Researcher: The site on this bacterial MqsR family toxin, from a type II toxin-antitoxin system, mixes nonpolar helix surfaces with amides and many acidic side chains. How does a nanobody cover the greasy parts while satisfying the polar groups beside them?

The target is: MGATYDLGLIKSLVAQNRYLITKSAMQTALEIGFDDVDIIECIVEELAESHFYKTMPAIMAKAVGLWQDVYRIYFRSQHVYLKLQINAQTKAVIISFKEDTSLH

The starting nanobody is: DVQLVESGGGVVQPGGSLRLSCVASGYTGGFQFMGWYRQAPGKEREKVAHIMLGGSIYYADSAKGRFTISRDESKNTVYLQMNSLRPEDTAAYYCRALSVTYVKFYWGQGTLVTVSS

A model of the two together, with the target as the first chain:
């Protein structure tokens, strides 16, 4: 089963300034040395469909954006776990950007 | 294709000022992100400042209070006004931008800034 959201559309939304980075995603990205522009660069320049890992349901109280796509990518010497969705306002949402601890 | 060309570098004494410009050429469709980076000899390239399409601005700690980033959308140009320059500001300064149309980051060639007495 492939990604729920078109990656090309995700990239285009990000380039149009139509994106959100959650507070938790920004926090964990900073912990591994990446700022907001690094997150944008990773998504726009490096992320490919081959990095798609799985789709997960959003288990939060609100029903909007029920599915979230997980990607795993090696970016600037870090193994990154990246979780993305598109919300009801048609913005790309970076739900997670953190160290991929499933790799030893 | 998009090309970014920096200008305004040069040699100045400590305490001096320089204004860097970065002009985008070719069809661009506008930029979501425009920023300035610098690289001193033997050091890694570091971010100095950036400005986003929505107007938010970031300054590195080394630049706060001394440098001002601005953009002129009518000319596809971003500026870095550098005041109170110090010898440690000596570096090659690079413009960087994210094109909305091409969904791609671009780098300029760099302009050299030398601060010495």
């Amino acid at each position: 089963m492939g990604a729920t959201y078109d990656l090309g559309l995700i990239k285009s939304l990000v380039a149009q300034n139509r994106y959100l980075i959650t507070k938790s995603a920004m926090q964990t990205a900073l912990e591994i040395g990446f700022d907001d522009v690094d997150i944008i660069e990773c998504i726009v320049e490096e992320l490919a469909e081959s990095h798609f890992y799985k789709t997960m349901p959003a288990i939060m109280a609100k029903a909007v954006g029920l599915w979230q796509d997980v990607y795993r990518i090696y970016f600037r010497s870090q193994h990154v776990y990246l979780k993305l969705q598109i919300n009801a306002q048609t913005k790309a949402v970076i739900i997670s950007f953190k160290e991929d601890t499933s790799l030893h | 294709d998009v090309q970014l060309v920096e200008s305004g570098g040069g040699v100045v004494q400590p305490g001096g000022s320089l204004r860097l410009s970065c002009v985008a050429s070719g069809y661009t469709g506008g930029f979501q992100f425009m920023g300035w980076y610098r690289q001193a000899p033997g050091k890694e390239r570091e971010k100095v400042a950036h400005i986003m399409l929505g107007g938010s601005i970031y300054y590195a700690d080394s630049a706060k209070g001394r440098f001002t980033i601005s953009r002129d959308e009518s000319k596809n140009t971003v500026y870095l006004q550098m005041n109170s320059l110090r010898p440690e500001d000596t570096a090659a300064y690079y413009c960087r931008a994210l094109s909305v149309t091409y969904v791609k980051f671009y780098w300029g060639q760099g302009t050299l800034v030398t601060v010495s007495s």

Modeller: Initially, binder Q32, L53, L98, V100 and V103 meet the target's stretch from K11 to N17, while binder F33, K47, H50, R96 and F105 meet the stretch from D35 to E45. Numbering is sequential along each chain, not an antibody scheme. All structures and effects of edits here are computed, not measured. Each trial is compared with the reference, the best design so far.

Researcher: What happens with Q32N and M52F in the binder?

Modeller: In CDR1, Q32 hydrogen-bonds to the target's V14 backbone and N17, and rests against A15. In CDR2, M52 only grazes target Y19 and I40. Computed binding goes up, and both edits enter the reference. N32 keeps the backbone bond but not the one to N17, F52 packs against target I40, and binder K47 gains a salt bridge to target D36. The ring may cover the nonpolar surface better, though neither edit is tested alone.

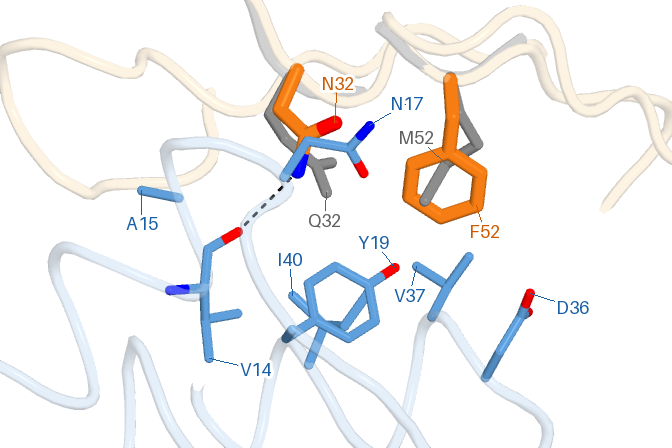
Q32N and M52F near target V14, N17 and I40, with old side chains gray, new ones orange and target residues blue. Here and below, any dashes link polar atoms that lie close in one sampled model; the discussion ignores those that don't recur across predictions.

Researcher: And F105H, in CDR3?

Modeller: F105 lies across target V37, I40, E41 and E45, with a backbone hydrogen bond to E45. Histidine is expected to hurt greatly, so F105 stays. No reliable binding pose emerges. A smaller, polar ring probably suits this patch of aliphatic side chains and glutamate stems poorly.

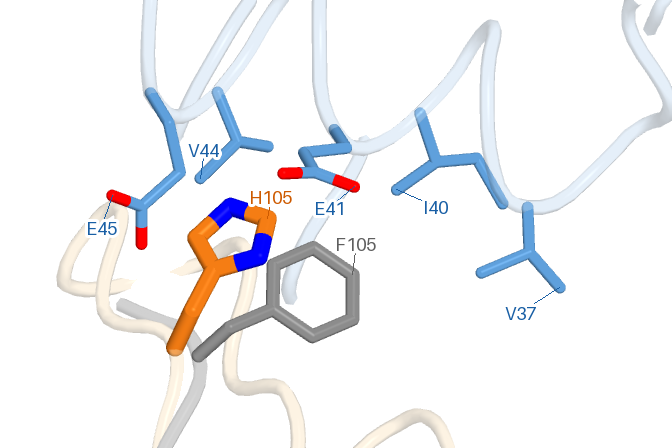
F105H overlaid on the reference pose, with target V37, I40, E41, V44 and E45.

Researcher: What about L98T, in the same loop?

Modeller: L98 sits against target A15. Computed binding drops steeply, and the edit is discarded. The nanobody docks differently, with T98 on target L30. Leucine's particular nonpolar shape may be what seats the loop over the small alanine.

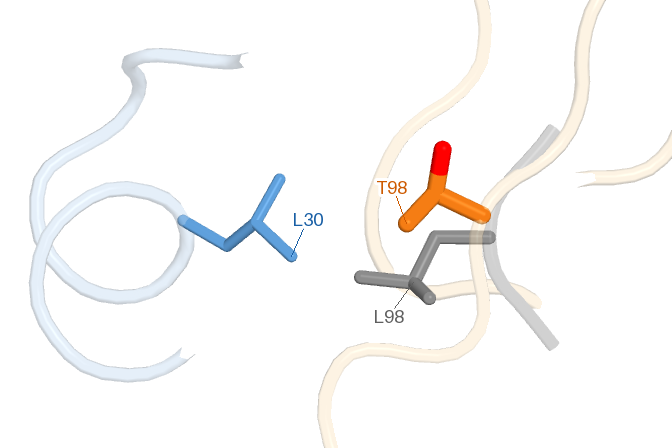
L98T beside target L30, with the reference overlaid on the variant's pose.

Researcher: How does F105V fare?

Modeller: It replaces the ring spanning target V37, I40, E41 and E45. Computed binding falls a long way, and the reference stands. The variant cannot be placed with confidence. Valine is nonpolar but short, which suggests that this position needs reach as well.

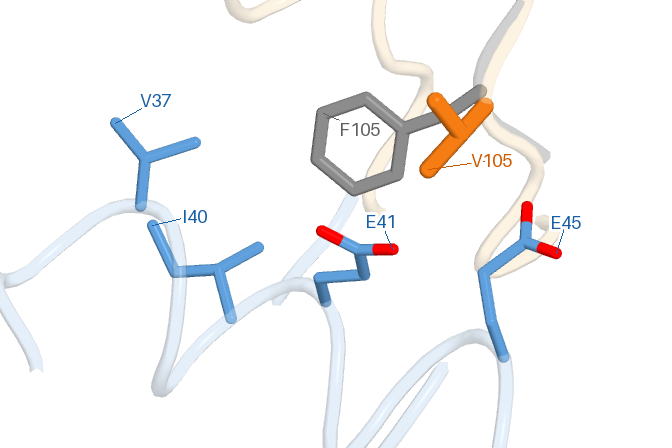
F105V overlaid on the reference pose, with target V37, I40, E41 and E45.

Researcher: And L53A together with F105L?

Modeller: L53, in CDR2, brushes target N17, while F105 covers the target helix from V37 to E45. The pair is expected to hurt and is not kept. A53 has no stable contact, and L105 holds target E41 and E45 but loses V37, I40 and the backbone bond. Binder R96 gains a salt bridge to target E45, while binder K47 loses its bridge to D36. Leucine may replace only part of the ring's surface, but L53A could share the blame.

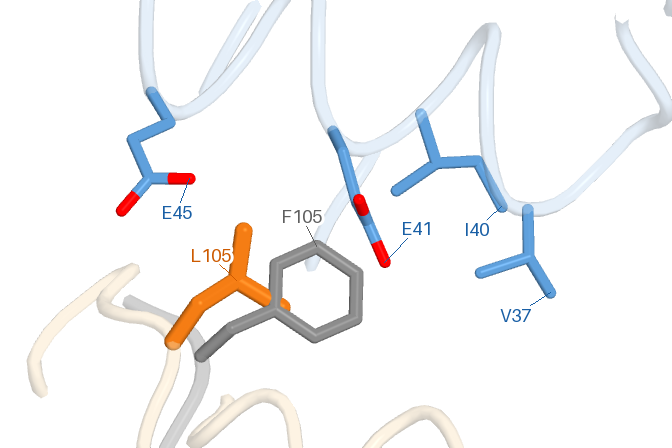
F105L with target V37, I40, E41 and E45.

Researcher: What does L98A do?

Modeller: It trims the leucine resting on target A15 to a methyl group. This is expected to hurt badly, so L98 remains. The pose changes, leaving A98 in faint contact with target L30. Alanine adds no polar group, so lost packing is the likelier cause.

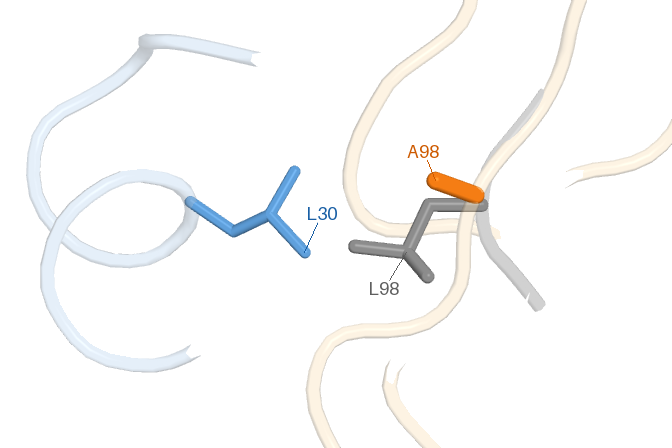
L98A beside target L30, with the reference overlaid on the variant's pose.

Researcher: Suppose H50R is paired with V100F?

Modeller: H50, in CDR2, lightly touches target D36 and V37, and V100, in CDR3, leans on target Q16. Computed binding goes down sharply, and neither edit is retained. There is no dependable pose to inspect. Arginine might seem suited to the nearby acids, but either larger side chain could crowd the interface.

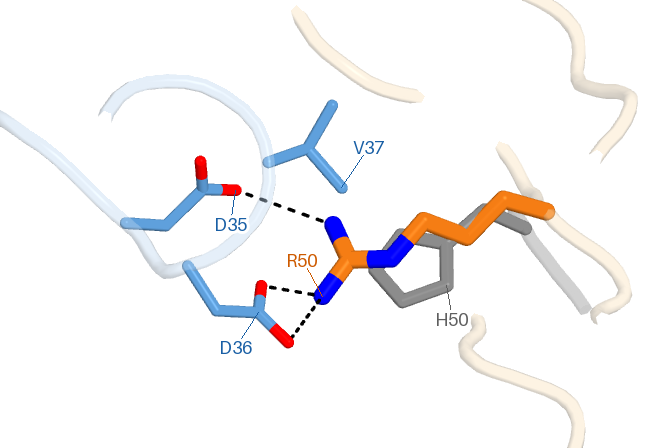
H50R with target D35, D36 and V37.

Researcher: What about L53P with R96A?

Modeller: L53 skims target N17. R96, in CDR3, forms a salt bridge with target E41, although it also lies near the like charge of target R76. The edits are expected to hurt severely and are dropped. No convincing pose results. Losing the bridge could be responsible, as could proline's constraint on the CDR2 backbone.

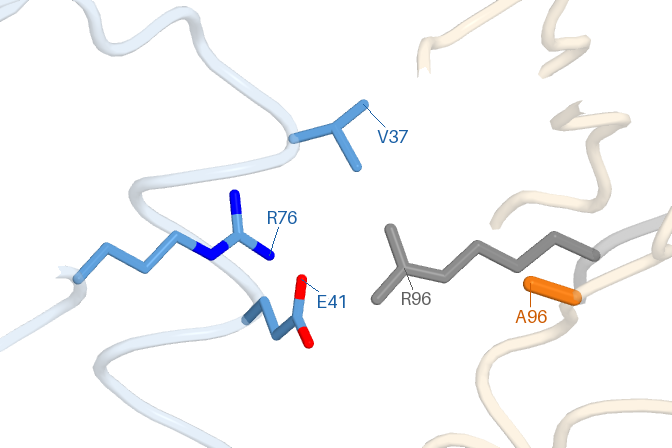
R96A with target V37, E41 and R76.

Researcher: And Y58K, in CDR2?

Modeller: Y58 has no lasting contact with the target. Lysine is expected to help, and it joins N32 and F52 in the reference. K58 forms a salt bridge with target D35. Binder K47, in the framework, trades its bridge to target D36 for one to D38 and packs against V37, while binder F52 now rests on target D36. A flexible, positive side chain plausibly complements this acidic cluster without sacrificing an existing contact at its own position.

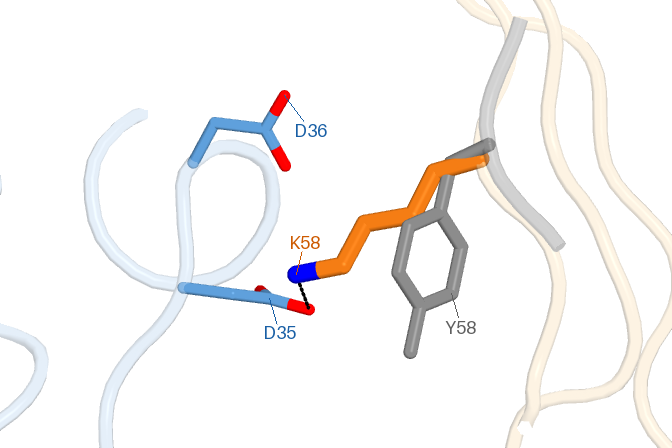
Y58K with target D35 and D36.

Researcher: How does L53I compare?

Modeller: In this reference, L53 packs against target N17. Computed binding goes down, so leucine stays. I53 still meets N17, and the contacts do not explain the difference. Branching nearer the backbone may fit the loop less well.

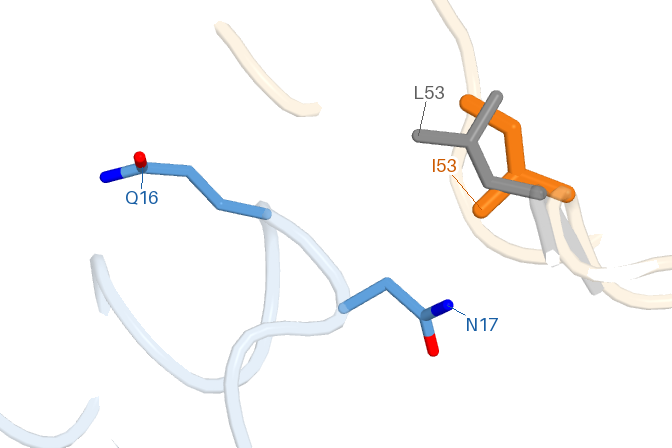
L53I with target Q16 and N17.

Researcher: What of T101E, in CDR3?

Modeller: T101 makes no persistent target contact. The edit is expected to hurt a great deal and is left out. E101 finds no partner either, while binder K47 loses target V37 and D38, and binder F52 loses target D36. Extra negative charge may be unwelcome near an acidic site, but no direct contact shows that.

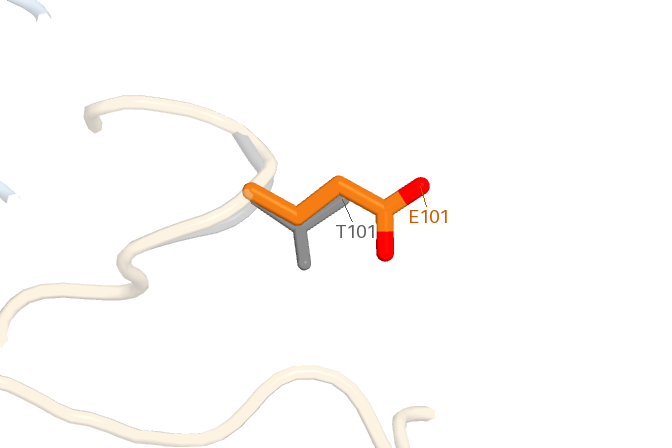
T101E, with no target residue close enough to be drawn.

Researcher: And G54D with S56Y, both in CDR2?

Modeller: G54 just reaches target N17, and S56 has no regular partner. Computed binding is about level, so the reference is unchanged. D54 hydrogen-bonds to target N17, and Y56 grazes target D36. Binder N32 exchanges its bond to target V14 for bonds to the A15 backbone and N17. Binder F33 gains some packing, while F52 and V103 lose some. The gains and losses may simply cancel.

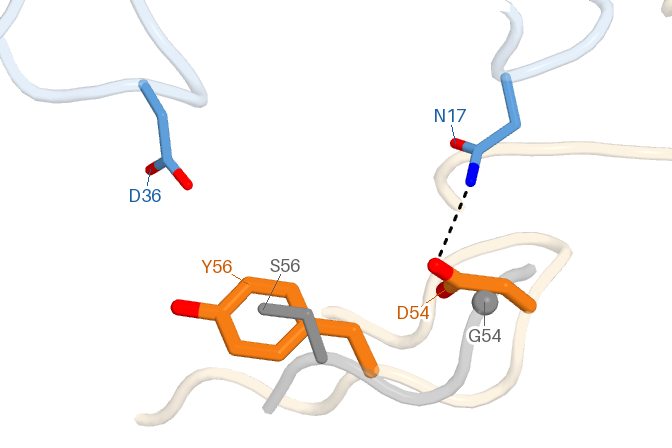
G54D and S56Y with target N17 and D36.

Researcher: What follows from L53T and R96P?

Modeller: L53 lies against target N17, and R96 both packs and pairs its charge with target E41. Computed binding plunges, and both edits are set aside. The complex has no trustworthy pose. Proline removes the charge and may distort the base of CDR3, though its effect cannot be separated from that of L53T.

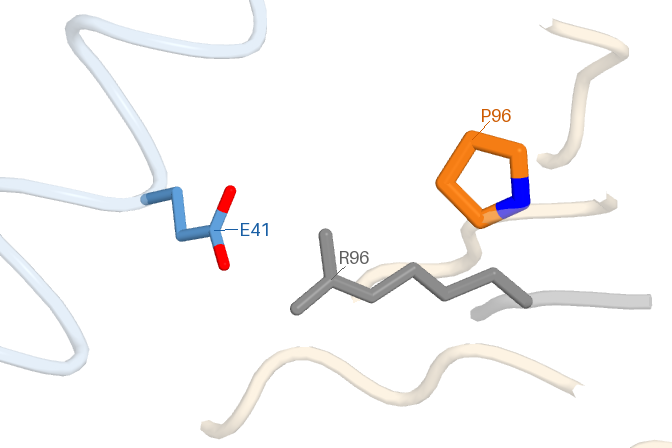
R96P with target E41.

Researcher: And S56Y with S99A?

Modeller: S56 has no settled contact, and S99, in CDR3, only brushes target A15. The pair is expected to make little difference and is not carried forward. Y56 skims target D36, and A99 holds no contact. Binder N32 again switches its hydrogen bonding to target A15 and N17, and binder F33 moves from target V37 to V14. Both serines seem peripheral enough to tolerate these replacements.

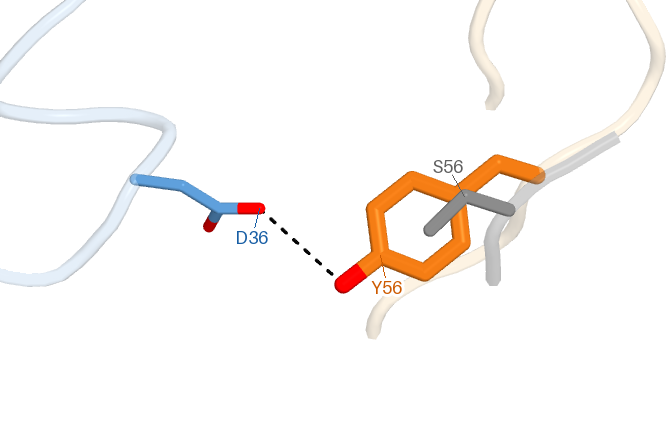
S56Y with target D36.

Researcher: What happens with N32L and L53I?

Modeller: N32 hydrogen-bonds to the target's V14 backbone and touches A15 and N17, and L53 also meets N17. Together they are expected to hurt, so the reference holds. I53 keeps its contact, and L32 extends to target Y19 and I40 but cannot make the hydrogen bond. Among other shifts, binder K58 moves from target D35 to D36, and binder F105 loses target I40. Since L53I lowers computed binding on its own, the lost bond is not necessarily the cause.

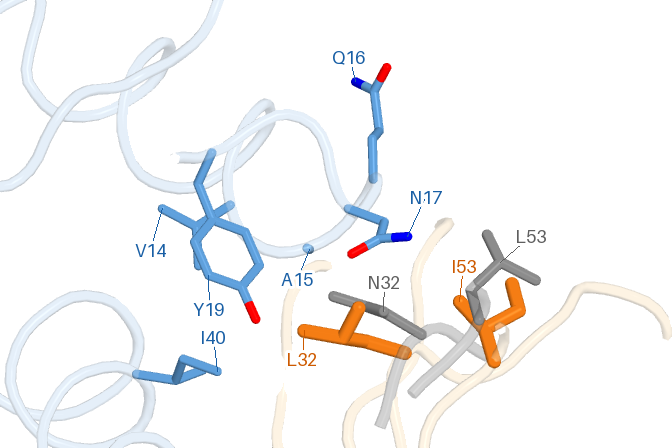
N32L and L53I with target V14, A15, N17, Y19 and I40.

Researcher: How about L53H with F105Y?

Modeller: L53 contacts target N17, and F105 now covers target I40, E41, V44 and E45, with its backbone bond to E45. Computed binding goes far down, and neither edit is adopted. H53 loses steady contact, and Y105 keeps only the packing against target E41 and E45. The added hydroxyl may sit poorly by the nonpolar I40 and V44, though L53H may contribute too.

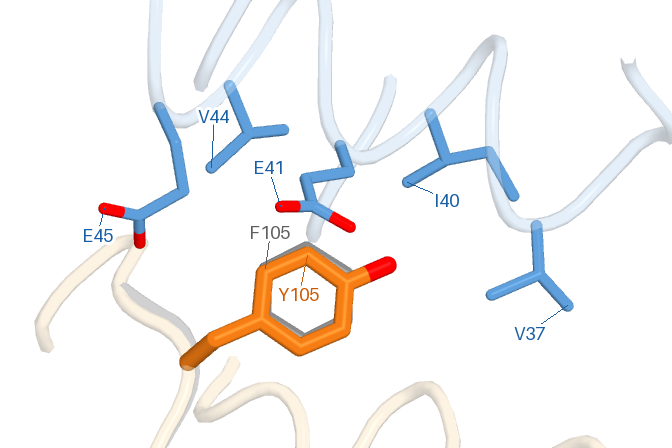
F105Y with target V37, I40, E41, V44 and E45.

Researcher: And F52V with L98I?

Modeller: F52 rests on target D36, and L98 on target A15. The combination is expected to hurt heavily and is rejected. The nanobody takes another pose, with V52 grazing target L30 and I98 against target M26 and D35. That fits a need for leucine's shape at binder position 98, but removing the F52 ring could also matter.

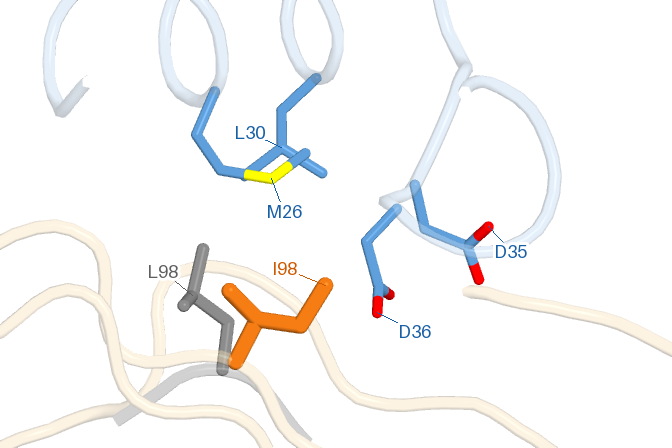
L98I with target M26, L30, D35 and D36, the reference overlaid on the variant's pose.

Researcher: What about V100I with F105T?

Modeller: V100 touches target Q16, while F105 spans target I40, E41, V44 and E45. Computed binding falls steeply, leaving the reference as it is. No pose is predicted with confidence. Small, polar threonine is the likelier culprit, given the other results at binder position 105, although V100I is not tested separately.

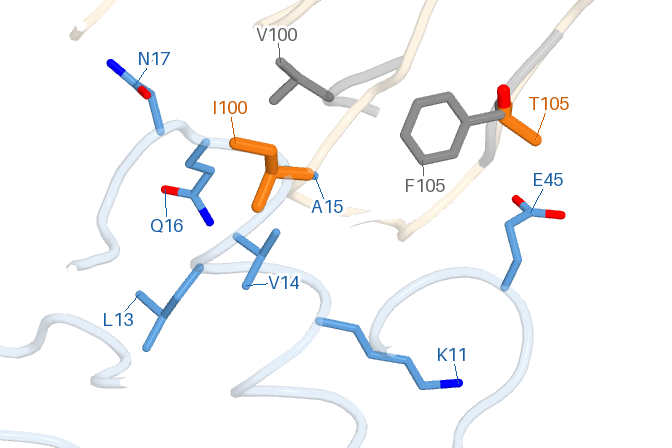
F105T and V100I overlaid on the reference pose, with target K11, A15, Q16 and E45.

Researcher: Which design is best overall?

Modeller: The one carrying Q32N, M52F and Y58K. Its computed binding is far above that of the starting nanobody, and its interface is predicted with confidence.

Its sequence is: DVQLVESGGGVVQPGGSLRLSCVASGYTGGFNFMGWYRQAPGKEREKVAHIFLGGSIKYADSAKGRFTISRDESKNTVYLQMNSLRPEDTAAYYCRALSVTYVKFYWGQGTLVTVSS

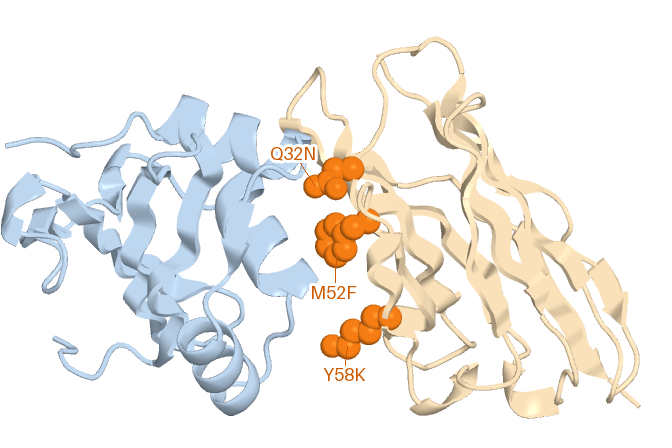
The whole final complex, with the target pale blue, the binder pale orange and side chains that differ from the start as orange spheres.

Researcher: So what does this target want from a binder?

Modeller: The predictions favor well-fitted nonpolar side chains in CDR3: phenylalanine at 105 across target I40, E41, V44 and E45, and leucine at 98 over target A15. Single edits support both, and also favor leucine over isoleucine at binder position 53, beside target N17.

Around that packing, they favor positive charges facing the acids, with binder K58 at target D35, binder K47 at target D35 and D38, and binder R96 at target E41. Of these, only K58 is isolated by a trial. Binder N32 and F52 are favored as a pair, supplying a short amide for the target's V14 backbone and a ring against its D36.

The predictions disfavor small or polar replacements at binder positions 98 and 105, and glutamate at 101. Pairs that remove R96 while introducing a proline, or that enlarge both 50 and 100, also fare poorly. The edits tried at 54, 56 and 99 are tolerated without gain, so a new contact alone is no reason to expect tighter binding.